Interviewer: An isoleucine sits on one of the target's helices, a greasy spot among charged side chains. The target is a 5'-deoxynucleotidase from Clostridia: MHSDKNTAEREGREATNFFAMLHRMRYINRWSLMKNTETENIMEHSYEVAVIAHALALIRCEYFSKDRLCPDPDKVAVMALYHDLPEIMTGDMPTPVKYATKEMRESYGVVEHEAAVKLLAMLPESLQGYYKSLILPDSTDKEIFEINRLVKAADRFGAYIKCLDELKSGNKEFKNAMLGVRIRLEQMDMPEIEWFMENVIPAYSKTLDELDGSVPE

The starting minibinder has 70 residues: SERKAIRELLAKLLYLKKNDFAAYKKAKKDYEESKKDEGNEIIDAIFEFIGDDEDDIDEEDLEFISRVLR

Predicted structure:
Amino acid sequence: MHSDKNTAEREGREATNFFAMLHRMRYINRWSLMKNTETENIMEHSYEVAVIAHALALIRCEYFSKDRLCPDPDKVAVMALYHDLPEIMTGDMPTPVKYATKEMRESYGVVEHEAAVKLLAMLPESLQGYYKSLILPDSTDKEIFEINRLVKAADRFGAYIKCLDELKSGNKEFKNAMLGVRIRLEQMDMPEIEWFMENVIPAYSKTLDELDGSVPE
Amino acid sequence: SERKAIRELLAKLLYLKKNDFAAYKKAKKDYEESKKDEGNEIIDAIFEFIGDDEDDIDEEDLEFISRVLR
Repeated sequence: MHSDKNTAEREGREATNFFAMLHRMRYINRWSLMKNTETENIMEHSYEVAVIAHALALIRCEYFSKDRLCPDPDKVAVMALYHDLPEIMTGDMPTPVKYATKEMRESYGVVEHEAAVKLLAMLPESLQGYYKSLILPDSTDKEIFEINRLVKAADRFGAYIKCLDELKSGNKEFKNAMLGVRIRLEQMDMPEIEWFMENVIPAYSKTLDELDGSVPE
Repeated sequence: SERKAIRELLAKLLYLKKNDFAAYKKAKKDYEESKKDEGNEIIDAIFEFIGDDEDDIDEEDLEFISRVLR
């Protein structure tokens, strides 16, 4: 038997809470220390980061793969969907607070790991291994290292785009945040970041009519 | 390109901060005094990113310096 009907019935006796917990990502807003024109929850953020991480992996694999490890772009996207999972338990902790000291960084990492473990335990045992490989992967794996860098770049682009949106709406409070994120992206020194910044980011300032091209100019 | 110039300036200032903090502080002060009515917002942001704490250069910063300045 494949995984048999007895296992399905046994593991179905307890409600599977994992996905309902993920649904609650919509209640956790980002940028809590800033004046926001529009809110951004971590579910919206995770979707956008997954889309951008997928693109960055494809751009690397297609244009910038010489002498570089090129992880599976689909796996990059799926891992990006879950990158903020611990925030379901912790809330969105502002970066200056989370990383104020070495002791705080280490303690917060333990809290995030424990949150992820608790959430994984809400899955049926037969499914836990699959989700663990996405949420708590082996950090010593070279492919995982590259996936994490691509997801980190995508996360920073998500922040950069949020800042651009707020600035376009007249909210100057995000100017310094935008410049800081820009500098952090440049420090990563990845050619796929440069390509995305040059060839993709400018489109985020266009109107729907400009993007669609279906309305006469 | 502007992006290359940003990376080169960032690496140079991080290198200076690590190896000669007094010179880093002087460079920052000289920039502040020279900008009159027209600051460069990218250069302003680079100095703010690097900060004034002498001991905050991390391993990512060191790897970046090595890549860009070598």

How does it meet that isoleucine?

Designer: The structures and every gain or loss in binding come from computation, with nothing measured. The isoleucine is the target's I183, and the binder covers it with L10 on helix 1 and I46 and F49 on helix 3. Helix 4 lies against the target's R184 and Q187, while the binder's R3 and R7 face an acidic patch formed by E186, D189, E194 and E198.

Interviewer: What does L14A do to the binder?

Designer: The modelled interaction gets weaker, and the variant has no reliable placement on the target. L14, on helix 1, only grazes the target's Q187, so direct contact explains little. The leucine may support the binder's own packing in a way that alanine cannot.

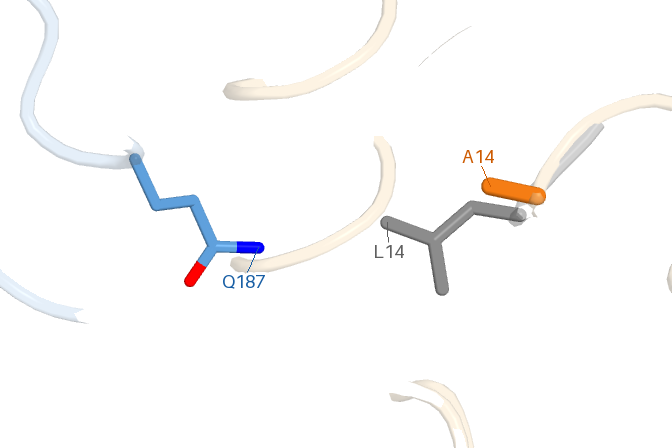
L14A near the target's Q187, overlaid on the earlier pose, with the old side chain gray, the new one orange and target residues blue. In every panel, a dashed line is a polar contact in that particular model; only those that persist from model to model count as bonds in the text.

Interviewer: And L14K with A45S and F64L?

Designer: That variant underperforms in silico, with its position uncertain. Originally, A45 rests on the target's L179 and F64 on Q187. Serine adds polarity at a greasy contact, leucine removes a flat ring, and lysine puts a charge at position 14. Any of these could be responsible.

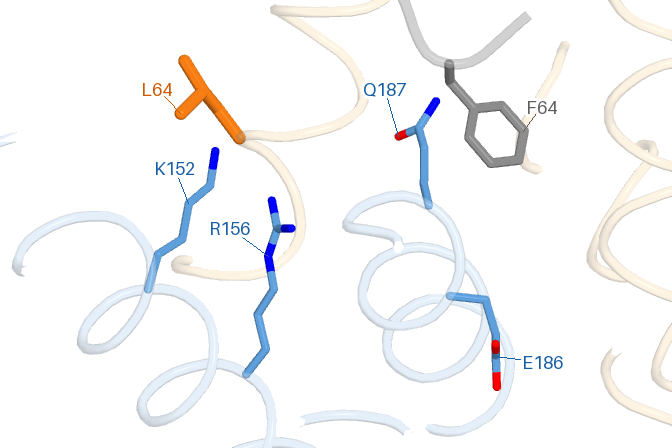
F64L overlaid on the earlier pose, with the target's K152, R156, E186 and Q187.

Interviewer: What about E32L, on helix 2?

Designer: It is predicted to be neutral. Neither glutamate nor leucine keeps up a contact with the target, so changing the charge there seems to matter little. The starting sequence remains the working design.

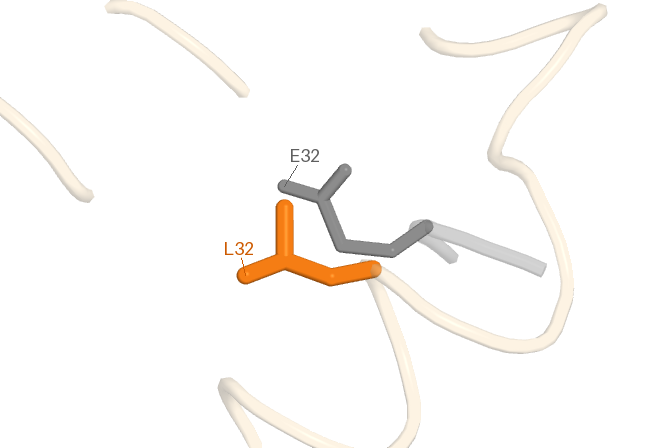
E32L, with no target residue close enough to draw.

Interviewer: Suppose E2S, I6L and E48I go in together.

Designer: The set is predicted to be deleterious, and no dependable binding arrangement emerges. In the working design, E2 brushes the target's R182, I6 leans on E186, and E48 has no lasting partner. Leucine branches differently from isoleucine and might fit less well, but its effect cannot be separated from the loss of the acids.

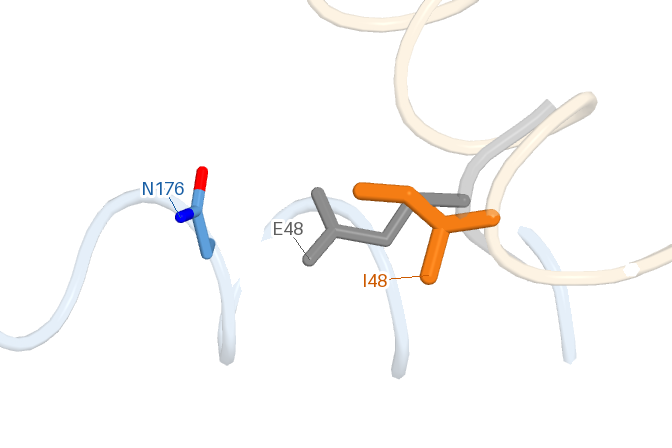
E48I overlaid on the earlier pose, near the target's N176.

Interviewer: How do R3K, E48T and R67F fare?

Designer: They underperform in silico, leaving the docking unresolved. The binder's R3 lies along the target's E186, E194 and E198, forming a salt bridge with E198. Lysine keeps the charge but offers fewer hydrogen-bond donors. R67 skims Q187, M188 and D189, a largely polar edge that may not suit phenylalanine, and E48 has no steady contact to lose. No single swap can be blamed.

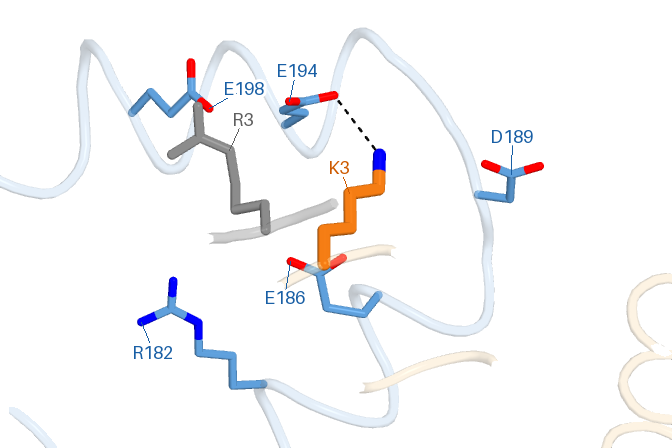
R3K with the target's R182, E186, D189, E194 and E198.

Interviewer: What happens with F49W, E60V and R67K?

Designer: The modelled interaction weakens, and the binder cannot be placed with confidence. F49 sits against the target's I183 and R184, where tryptophan might be too bulky. E60 pairs with the charge of R184 and touches Q187, and valine cannot reproduce that pairing. The lysine replaces an arginine that has only glancing contacts.

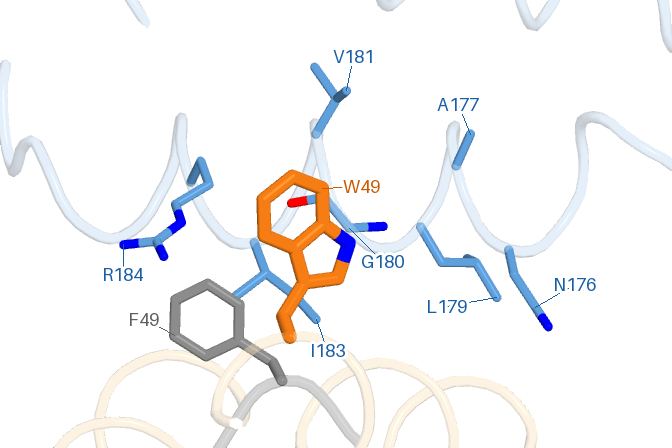
F49W among the target's N176, A177, L179, G180, V181, I183 and R184.

Interviewer: And E60Y with R67M?

Designer: Together they are predicted to be deleterious, with no trustworthy pose. Both remove a charge from helix 4. Tyrosine cannot replace the salt bridge from E60 to the target's R184, and methionine offers no attraction to D189, though which loss matters is unclear.

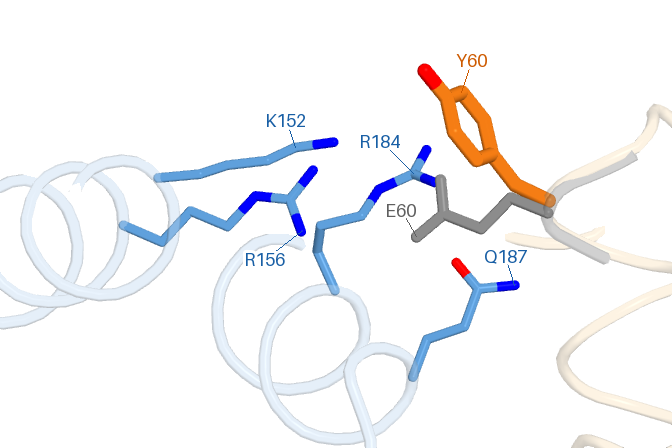
E60Y overlaid on the earlier pose, with the target's K152, R156, R184 and Q187.

Interviewer: What about L14F, E60Q and R67K?

Designer: This variant underperforms in silico too, and its placement is doubtful. Glutamine keeps the shape of E60 without the charge that draws the target's R184. That might suggest the acid is useful, but position 60 never changes alone, and here a bulkier ring also replaces L14 while lysine replaces R67. The working design is still the original.

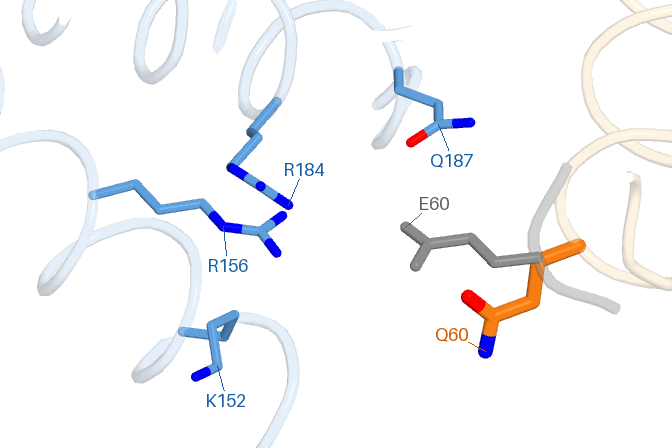
E60Q with the target's K152, R156, R184 and Q187.

Interviewer: How does R3H with A45L turn out?

Designer: The modelled interaction gets stronger, and this becomes the working design. Histidine gives up arginine's salt bridge but hydrogen-bonds to the target's E186 and E198, while still touching E194. L45 reaches I183 as well as L179. Elsewhere, the binder's F49 meets G180 and its E59 pairs with R105. In exchange, E41 loses its salt bridge to K175, I46 leaves I183, and E60 leaves Q187. This variant alone cannot say which swap helps.

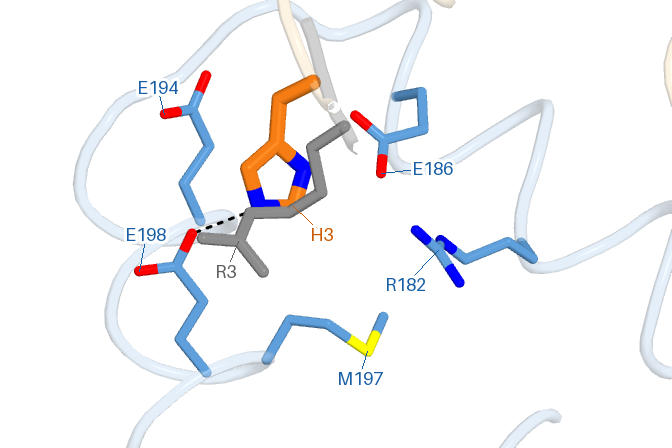
R3H with the target's R182, E186, E194, M197 and E198.

Interviewer: What does E59G do from there?

Designer: It is predicted to be deleterious and is dropped. Glycine has no side chain to maintain the salt bridge with the target's R105, and the binder's R7 also loses its bridge to E186. Glycine tends to loosen helices, so a less stable helix 4 may contribute.

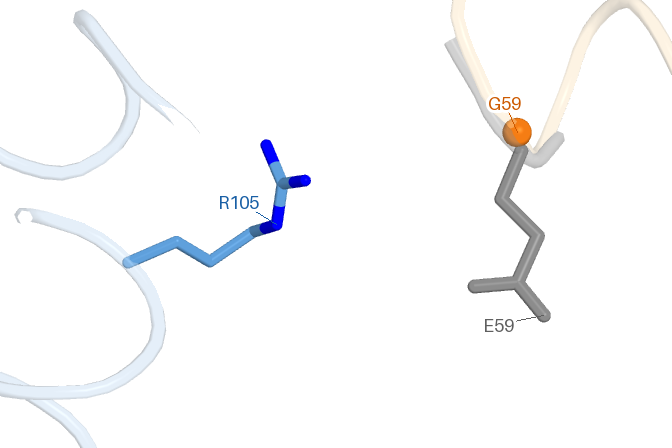
E59G near the target's R105.

Interviewer: And L45A, returning that position to alanine?

Designer: It outperforms the working design in silico by a wide margin and takes its place. Alanine touches only the target's L179, giving up leucine's contact with I183. However, the binder's I46 returns to I183, E41 regains its salt bridge with K175, and H3 reaches M197. F49 leaves G180, and the bridges from D58 to R184 and E59 to R105 go.

Leucine probably props helix 3 away from its best fit, so a residue with more contacts of its own can still cost the whole interface. R3H is now the only difference from the start, which points to histidine as the source of the earlier gain.

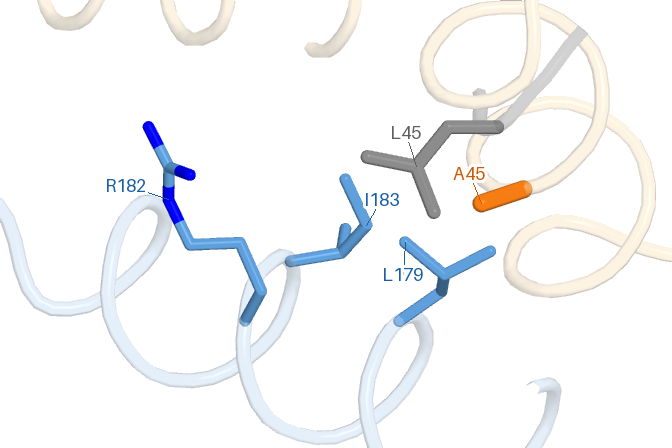
L45A with the target's L179, R182 and I183.

Interviewer: What comes of L10T with R67H?

Designer: The modelled interaction gets weaker, so neither is kept. L10 lies firmly on the target's I183 and Q187, which the shorter threonine scarcely reaches. Position 67 looks more comfortable: arginine sits near the like-charged R149 of the target, whereas histidine nestles against D189 and hydrogen-bonds to it. The binder's D58 and D61 also gain salt bridges to R184, and E60 shifts from Q187 onto R184. I infer that these polar gains do not repay the lost hydrophobic cover, though the swaps are not tested separately.

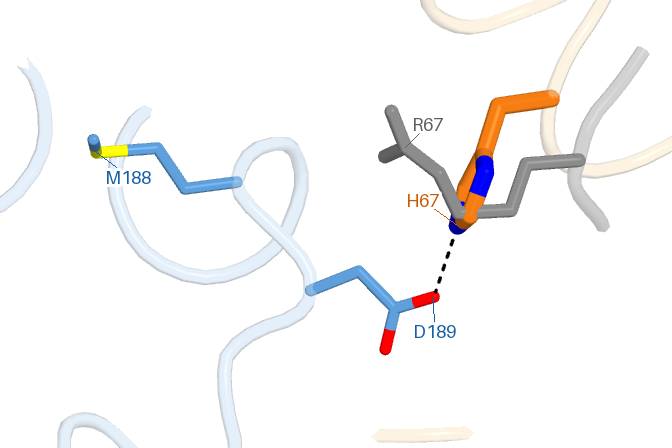
R67H with the target's M188 and D189.

Interviewer: How about H3S, I50V and E54P?

Designer: The combination is predicted to be beneficial, and all three enter the working design. Serine gives up the target's M197 and E198, keeps touching E194, and hydrogen-bonds to R182 and E186. The binder's S1 now hydrogen-bonds to E194, I6 settles on R182, and E41 presses against K175. A small side chain may let the start of helix 1 sit closer.

Positions 50 and 54 have no sustained target contact before or after. Still, valine could adjust internal packing and proline could stiffen the loop at 54, so serine cannot take sole credit.

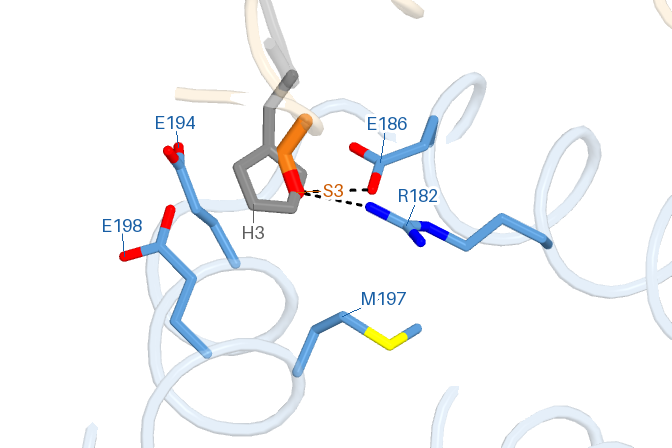
H3S with the target's R182, E186, E194, M197 and E198.

Interviewer: What does R67K do on its own?

Designer: The modelled interaction is essentially unchanged, and arginine stays. In this working design R67 forms a salt bridge with the target's D189, while lysine hardly touches it. That bridge apparently adds little, perhaps because water competes for charges at the rim.

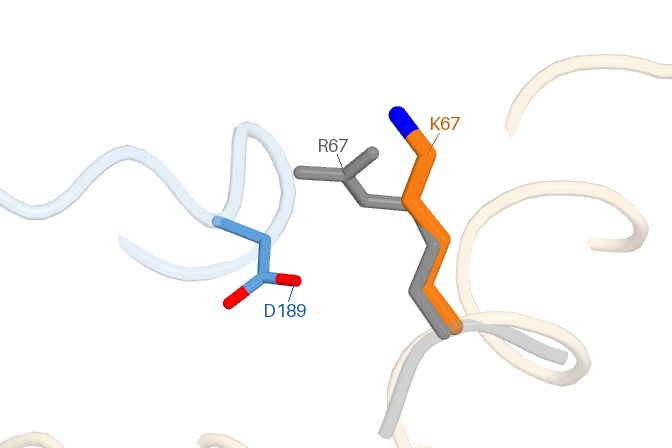
R67K near the target's D189.

Interviewer: And E2I, I6V and E41D?

Designer: That variant underperforms in silico and is set aside. Isoleucine at position 2 forfeits a salt bridge with the target's R182. Valine at 6 keeps E186 but no longer reaches R182. Aspartate at 41 still pairs with K175 but falls short of L179. Each swap trims a contact, and the cost may be shared.

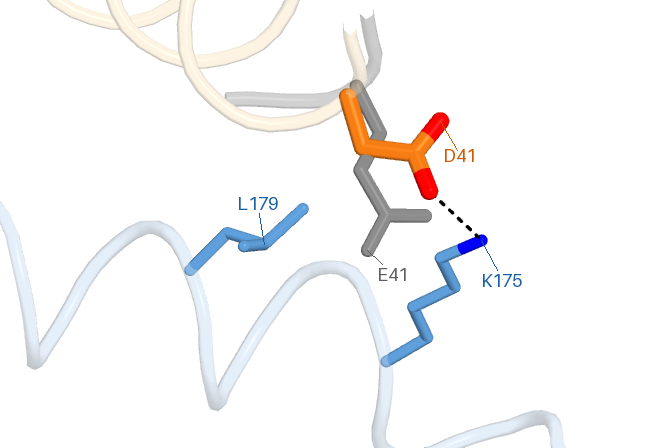
E41D with the target's K175 and L179.

Interviewer: What about L10D, F49N and F64Q?

Designer: The modelled interaction gets much weaker, and no credible bound pose remains. L10 and F49 both cover the target's I183 and Q187, with F49 also on R184, while F64 lies over Q187 and D189. All three become polar. Most likely this strips away the hydrophobic center of the interface, and aspartate would be especially costly to bury beside I183. Their individual shares are unknown.

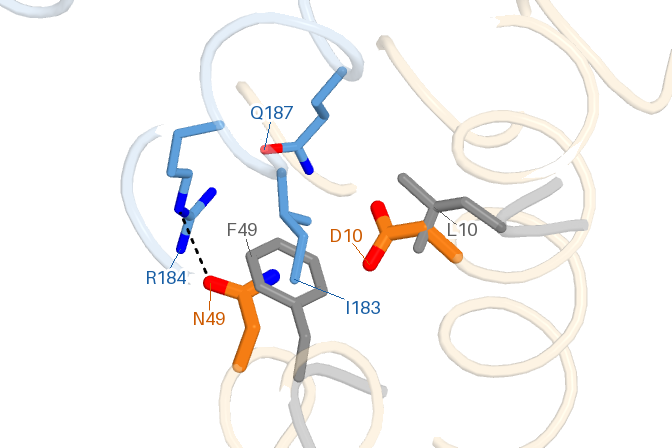
F49N and L10D with the target's I183, R184 and Q187.

Interviewer: Which design comes out best overall?

Designer: The one carrying R3S, I50V and E54P relative to the start. It outperforms the starting design in silico by a large margin, and its interface is confidently predicted. Its sequence is: SESKAIRELLAKLLYLKKNDFAAYKKAKKDYEESKKDEGNEIIDAIFEFVGDDPDDIDEEDLEFISRVLR

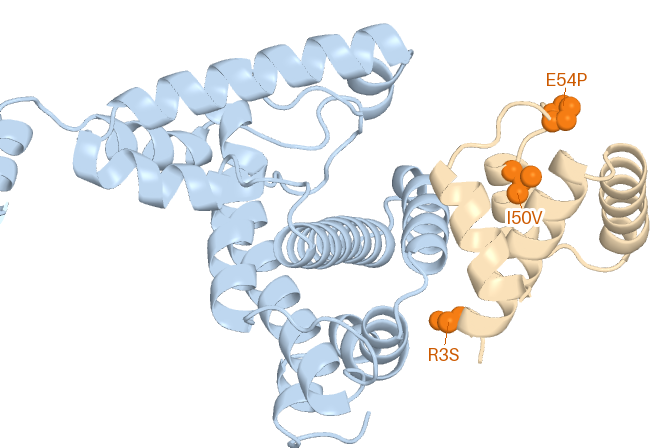
The final complex, with the target pale blue, the binder pale orange and side chains that differ from the start as orange spheres.

Interviewer: So what does this target want from a binder?

Designer: The predictions favor hydrophobic cover over the target's I183, supplied by the binder's L10, I42, I46 and F49, with F64 extending it across Q187. Opposite L179, they favor a small alanine at 45 over leucine. At position 3, histidine does better than arginine, and the best design uses serine to hydrogen-bond with R182 and E186.

Around that center, the favored design matches charges: the binder's E2 meets R182, E41 meets K175, and R7 meets E186, D189 and E194. I6 lies on R182 and E186, while E60 and D61 meet Q187. Much of this evidence comes from grouped swaps, so individual requirements are tentative. Position 32 tolerates leucine and 67 tolerates lysine.

The predictions argue against polar replacements in the hydrophobic center, extra bulk at 45, alanine in place of L14, and glycine at 59 in helix 4.